# Shaping a Minibinder for AIG2-like Protein D

The target is AIG2-like protein D from Arabidopsis thaliana. Its site combines helices and loops, with nonpolar side chains lying among many acidic ones.

Target sequence: MSGTVTMHSVFVYGSLMADDVVRLLLNRIPQTASATLPDFHRFSIKGRVYPAIIPAKSDKVSGKVLFGITDDELNVLDEFEDVEYERENVQVLLTDSSDEKLQTKTYVWAKKDDPDLYGTWDFEEWKQLHMEGFLKMTKEFAEELNLPKSEI

Starting 70-residue minibinder: QTFAQMPPRQRVEVSRQRAERAQQEAERVAADGSSSELEKRRAQSEALINLPGSGKAFRRFIRDLERLLQ

Here is the predicted structure of the unmutated complex.
């Protein structure tokens, strides 16, 4: 029997804002709160339907915090984001709680000067155009995660 | 048989076929005079999502290839 259970929070700003994506990956929907991440910009990425964030002075990113994330769940998110992102500690403002500050984890694009980053990524556009196809891919990813180790 | 249960060589081939079909469908929809702009953009999205070299698909592809080489 292990000792302390560590609980994390994660600020999400792209496909993970969709409950259906999170449900496929974690088999539950965590408690959430709306938040903004100051001094970052949310880019579109050439060749992908999901976004990237990079530090950008005086800009901000709207998203939400997932609370109560276990170590195992964080490992799932790390695998889903893979090497394209680095998990970093950041400070967000909880917009429904009078901009209360929260230290949380988030996923920042790994290649800081990536020429494939452009424009501004839009969540409503993603939901309209890309979410259905993205969910099919996510379901297959999740099914692979649930296979016995010996089959992986 | 689910995609995840397939052997790595089969998953690589299925991924390639999905990309080809999605691209062909996007081309068909773009050429069809009765297709809405939304239908065209969604077909383009499917083609993009199914590219074998895309970020998330690329990671799975590389893992599958590594298994084939062992």

The binder's second helix supplies most starting contacts, reaching target residues such as V49, F80, H130, M137 and E144. Its first helix and N-terminal loop meet target E140, E143 and E144.

All structures and outcomes here are computed predictions, untested by experiment. Each mutant is built from and compared with the template, the best design so far. Substitutions always refer to the binder.

## L38E and R67A

In helix 2, L38 rests against target Q128 and R67 against target I152. In a word, the prediction for this pair is worse, and the template stays. E38 hydrogen-bonds to Q128, but A67 makes no lasting contact and binder R42 leaves target L129. The new bond may not repay the lost packing.

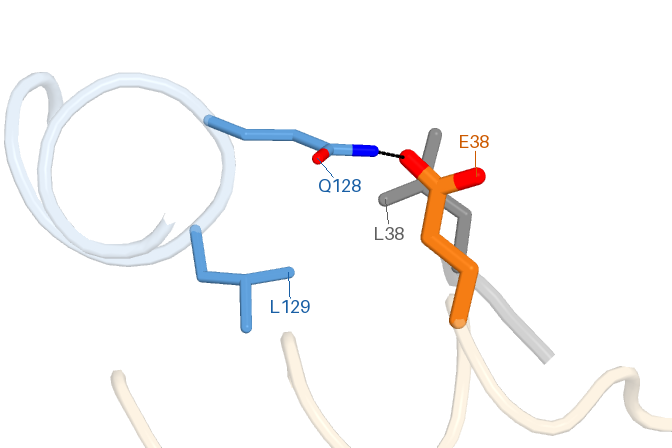
L38E is shown near target Q128 and L129, with the old side chain gray, the new one orange and target residues blue. The close-ups each come from a single predicted structure, whose polar contacts are dashed; the discussion ignores those that don't recur across predictions.

## F3K, A4M and S45H

Loop residue F3 touches target E140, and A4 touches E143 and E144. In helix 2, S45 hydrogen-bonds to target H130 and the L129 backbone. When these substitutions are introduced, the predicted complex is far weaker, so they are dropped. The binder has no reliable placement from which to read contacts. Histidine may be too large for the serine's niche, though the loop changes could also matter.

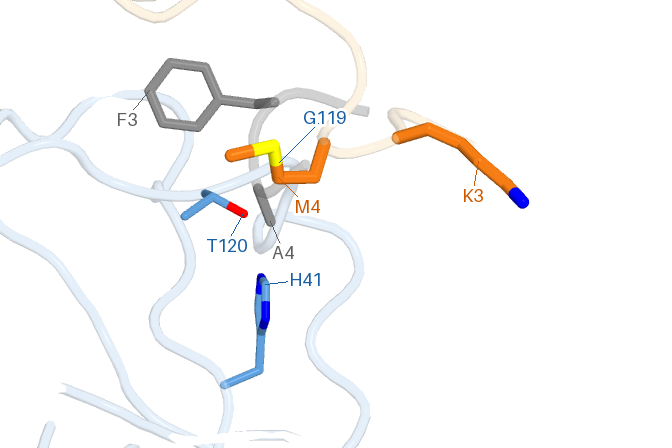
A4M and F3K appear with target H41, G119 and T120, the old binder overlaid on the new pose.

## T2Y, R18K, S45Q and G55W

Loop residue T2 grazes target E143, and R18 in helix 1 pairs with E140. In helix 2, S45 bonds to target L129 and H130, while G55 skims R48, Y50 and E84. The sequence containing these substitutions is predicted to bind far more loosely and is set aside. Its position on the target is uncertain. Crowding at 45 or 55 is plausible, but neither change is isolated.

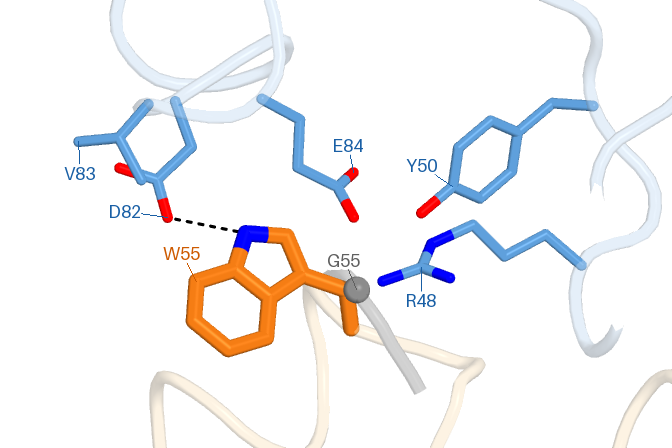
G55W is shown with target R48, Y50, D82, V83 and E84.

## G55L and K56M

Beside the lightly engaged G55 in helix 2, K56 lies against target Y50, F80, F134 and M137, bonds to the F80 backbone and pairs with E81. The computed verdict, in a word, is worse, and the template stands. L55 meets target Y50 and F80, and M56 reaches T138 and F141. However, methionine cannot reproduce lysine's polar bonds, and binder L38 and R42 lose their contacts, which may outweigh the added packing.

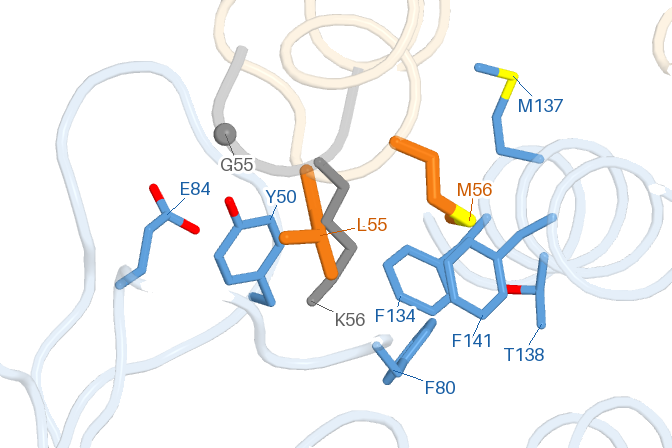
K56M and G55L appear with target Y50, F80, F134, M137 and F141.

## A4Y and K56R

Loop residue A4 touches target E143 and E144, while K56 occupies the aromatic patch around target F80. With both substitutions introduced, the modelled complex is much weaker, and neither is kept. Y4 contacts target E143 and L147, and R56 retains lysine's partners. Binder F3 leaves target E140, and binder R67 approaches the like-charged target K149, but these changes hardly explain so large a drop.

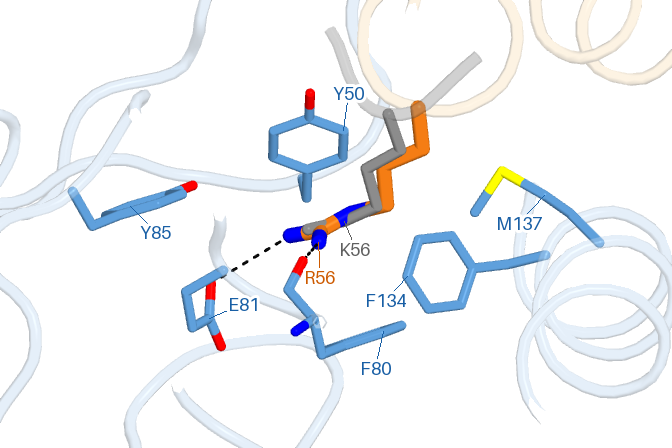
K56R is shown among target Y50, F80, E81, F134 and M137.

## R42L, L48W, G55N and R63M

Along helix 2, R42 contacts target Q128 and L129, L48 covers G47 and V49, G55 skims the Y50 region, and R63 pairs with E144. This sequence is expected to bind far more loosely and is discarded. No dependable binding arrangement emerges. Lost arginine bonds or tryptophan's bulk could be responsible.

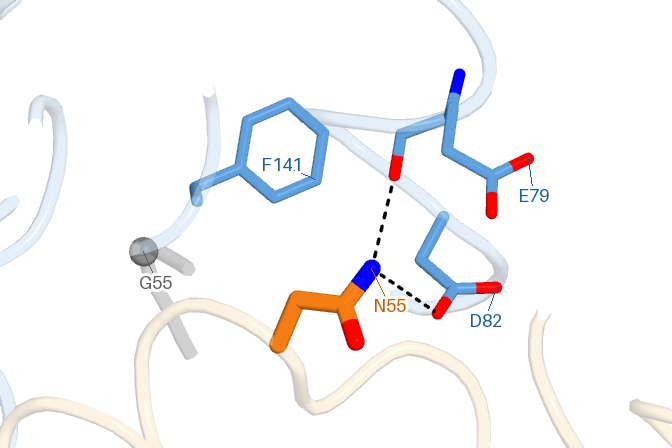
G55N appears with target E79, D82 and F141, the old binder overlaid on the new pose.

## K56V, R63N and R67H

In helix 2, K56 sits in the target's aromatic patch, R63 pairs with target E144, and R67 touches I152. Summed up in a word, the prediction is neutral, so the template remains. V56 keeps target Y50 and F134, H67 keeps I152, and N63 disengages. Binder I49 gains target H130 and M137, and binder A57 gains F141, perhaps offsetting the lost salt bridges.

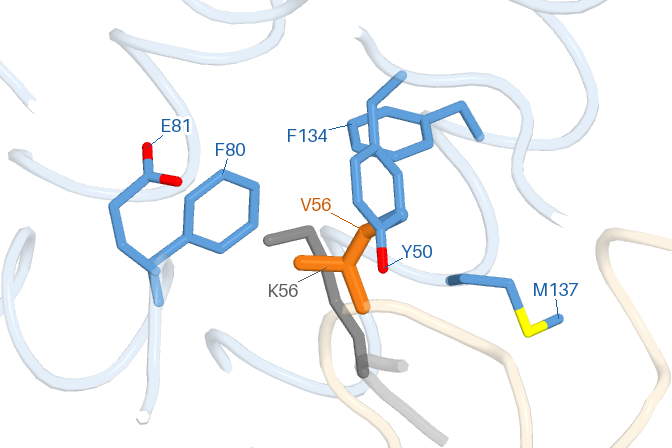
K56V is shown with target Y50, F80, E81, F134 and M137.

## F3Y, G55F and D64F

Loop residue F3 touches target E140. In helix 2, G55 makes only glancing contact and D64 has no steady partner. When these aromatics are introduced, the predicted complex is weaker, and they are not retained. Y3 keeps E140, F64 stays free, and F55 spreads across target Y50, F80, E81, D82 and E84. Binder K56 loses Y50 and E81, suggesting that the new ring competes with its neighbour.

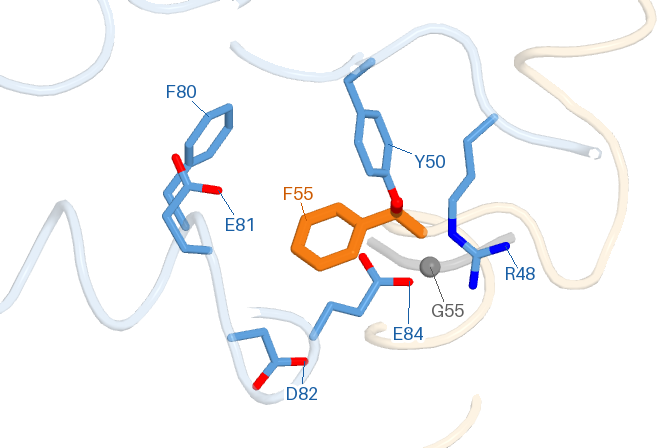
G55F appears with target R48, Y50, F80, E81, D82 and E84.

## A4I and R67V

Loop residue A4 touches target E143 and E144, and R67 in helix 2 touches I152. The sequence containing this pair is predicted to bind slightly more tightly and becomes the template. I4 extends its reach to target E140 and L147, V67 has no steady partner, and binder R60 settles against target E144. The larger nonpolar surface at position 4 may supply the small gain, though it is not tested alone.

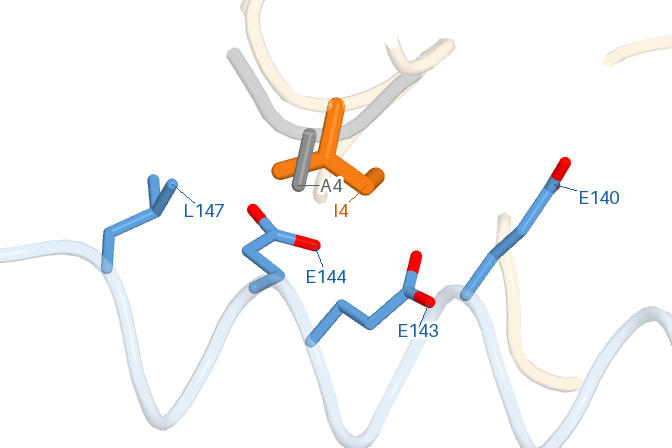
A4I is shown with target E140, E143, E144 and L147.

## P8M, L51R and P52I

P8 in helix 1 and L51 and P52 in helix 2 all lack steady target contacts. The one-word prediction is better, and this mutant becomes the template. The binder shifts, with I52 meeting target R48, Y50 and M137. M8 touches target I152 and forms a backbone hydrogen bond with E151, while R51 stays free. Binder I49 gains target H130 and F134 as binder L38 and R42 lose contacts. Proline lacks the amide hydrogen used in helical bonding, so replacing it may help the helices as well as the packing.

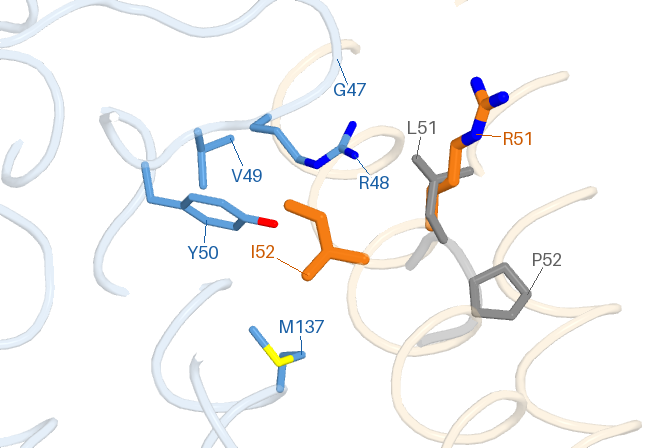
P52I and L51R appear with target R48, Y50 and M137, the old binder overlaid on the new pose.

## F3N, S45N and R60M

Loop residue F3 touches target E140. In helix 2, S45 bonds to target L129 and H130, while R60 pairs with E79 and E144 and lies against F141 and L145. Once these substitutions are introduced, the computed complex is far weaker, and the template is unchanged. The binder cannot be placed with confidence. Enlarging S45 is again a suspect, as is removing a charge between acidic partners.

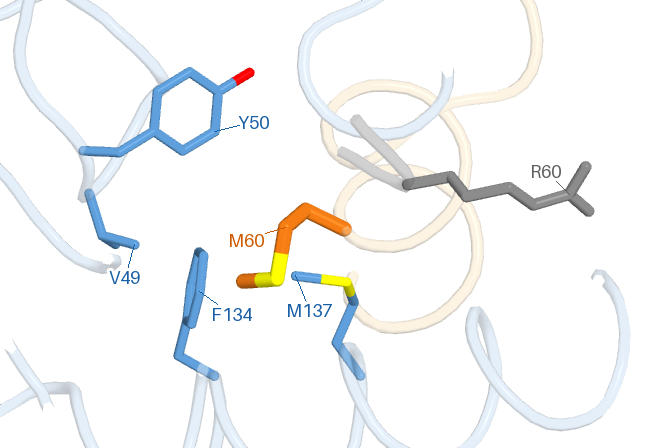
R60M appears with target V49, Y50, F134 and M137, the old binder overlaid on the new pose.

## S15A, G53F, G55L and A57L

S15 in helix 1 and G55 in helix 2 have no steady partners in this template. Also in helix 2, G53 grazes target M137 and A57 grazes E144. This sequence is predicted to bind more tightly, and all four substitutions carry forward. F53 lies against target M137, E140 and F141, and L57 against E144, although binder F3 and M8 lose some packing. A15 and L55 stay off the target. Filling unused space probably helps, and replacing flexible glycines may steady the helix.

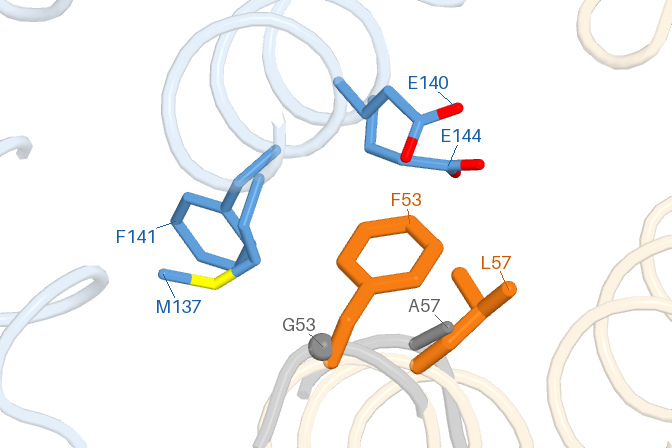
G53F and A57L are shown with target M137, E140, F141 and E144.

## R42W, R59Y, R63A and L68V

Along helix 2, R42 grazes target Q128, R59 pairs with D82 near the like-charged R48, R63 pairs with E79, and L68 touches I152. In a word, the modelled result is worse, so the template holds. Y59 rests on target D82 and V83, A63 disengages, and W42 and V68 only brush the surface. Giving up the salt bridges to this acidic stretch is a likely cost.

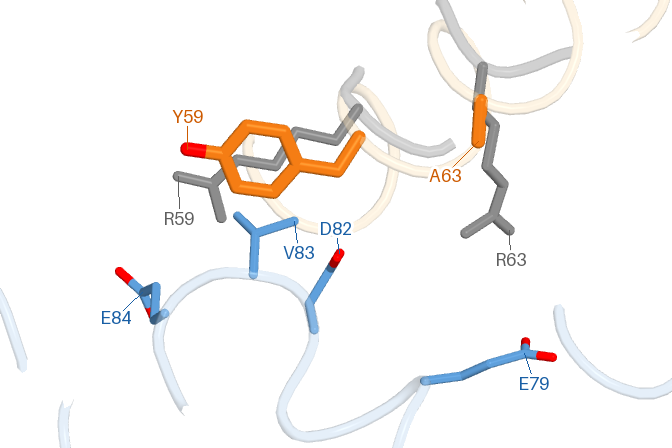
R59Y and R63A appear with target E79, D82, V83 and E84.

## S45Q, K56F and R59H

In helix 2, S45 bonds to target L129 and H130, K56 bonds to the F80 backbone and touches F141, and R59 pairs with D82. With these substitutions in place, the predicted complex is far weaker, and they are dropped. The model settles on no trustworthy pose. The same happens in every earlier mutant that enlarges S45, which suggests limited room there.

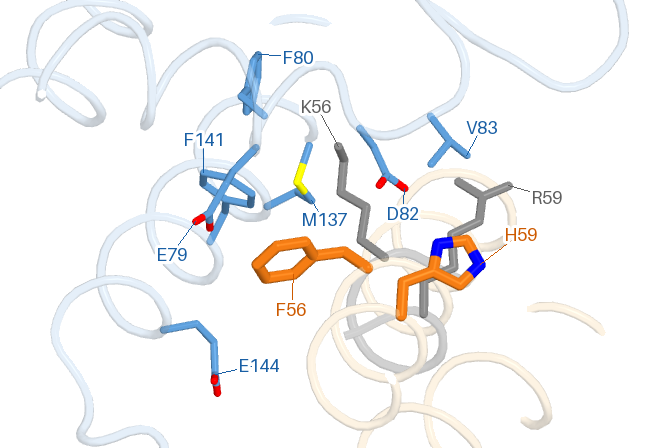
K56F and R59H are shown with target E79, F80, D82, M137 and F141.

## F53I and L65Y

In helix 2, F53 covers target M137, E140 and F141, while L65 grazes I152. The sequence containing this pair is expected to bind more loosely and is not kept. Y65 rests on I152, but I53 retains only M137. Binder R18 loses its salt bridge to target E140, and binder I49 loses F134 and M137. Thinner contact along this target helix may explain the decline.

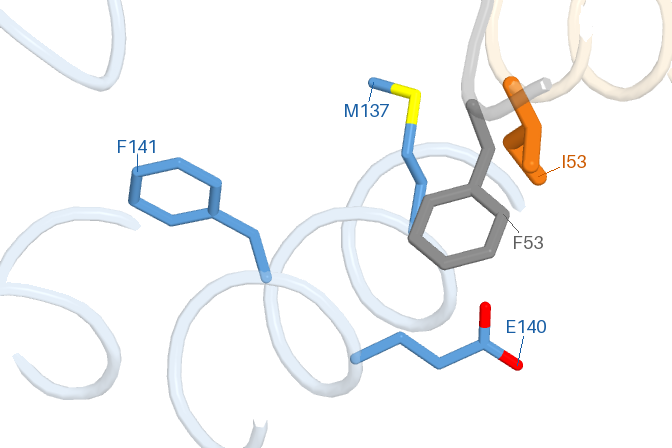
F53I appears with target M137, E140 and F141.

## Q10E, L48D, F53G and K56M

Q10 in helix 1 has no steady partner. In helix 2, L48 touches target G47 and V49, F53 covers M137, E140 and F141, and K56 contacts F80 and F141. The prediction, in a word, is neutral, and the template stays. E10 remains free, D48 keeps G47, and G53 merely grazes M137. M56 nestles against target F80, M137 and F141, possibly making up for the missing ring. F53 is therefore dispensable in at least this modelled combination.

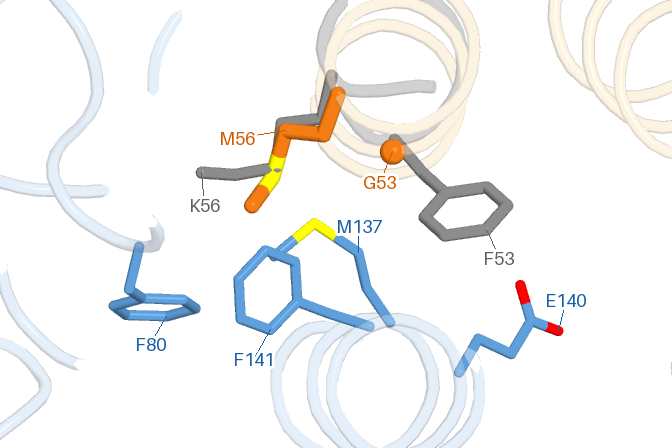
K56M and F53G are shown with target F80, M137, E140 and F141.

## S54I, L57A and D64S

In helix 2, S54 has no steady partner, L57 rests on target E144, and D64 grazes K149. When these substitutions are introduced, the computed complex is far weaker, and the template is retained. None of the new side chains holds a target contact. The binder shifts, and its I4, S45 and F53 lose packing against target E143, H130 and E140, respectively. L57 may help seat the helix, but its effect cannot be separated from the others.

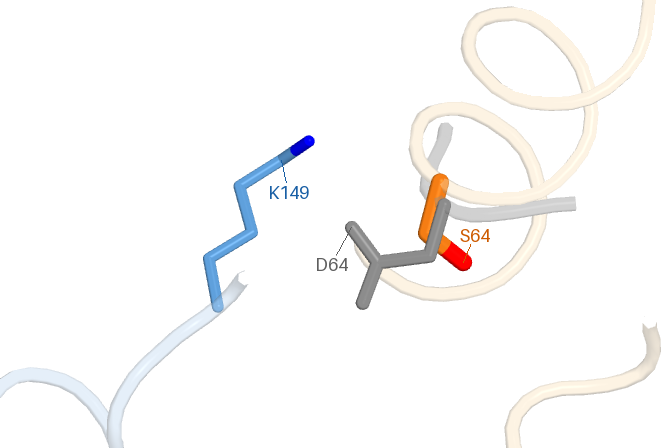
D64S is shown with target K149.

## The Resulting Design

The best design is the template formed by S15A, G53F, G55L and A57L, which also inherits A4I, R67V, P8M, L51R and P52I. It is predicted to be far better than the start, and its interface is modelled with confidence.

Final sequence: QTFIQMPMRQRVEVARQRAERAQQEAERVAADGSSSELEKRRAQSEALINRIFSLKLFRRFIRDLEVLLQ

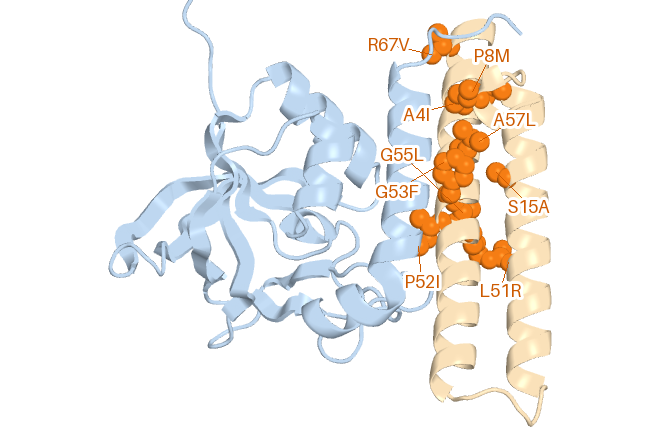
The whole final complex shows the target in pale blue and the binder in pale orange, with side chains that differ from the start as orange spheres.

## What This Target Wants

The predictions favor a helix with a nonpolar centre. Binder I49, I52 and F53 cover the surface formed by target V49, Y50, F134, M137 and F141, with L57 against target E144 and loop residue I4 against L147. Replacing prolines and glycines with larger nonpolar residues accompanies the clearest gains, although grouped substitutions prevent individual credit. Position 56 keeps lysine, but valine and methionine each appear in a neutral combination.

Around that centre, the models favor positive side chains facing target acids: binder R11 with E144, R18 with E140, R41 with E125, R59 with D82, and R60 and R63 with E79. Position 45 appears to need a small hydrogen-bonding residue, serine, beside target L129 and H130.

The predictions argue against enlarging S45, removing several salt bridges without compensating packing, or adding bulk that displaces a neighbour. Extra contacts at one position seem useful only when the helix as a whole remains well seated.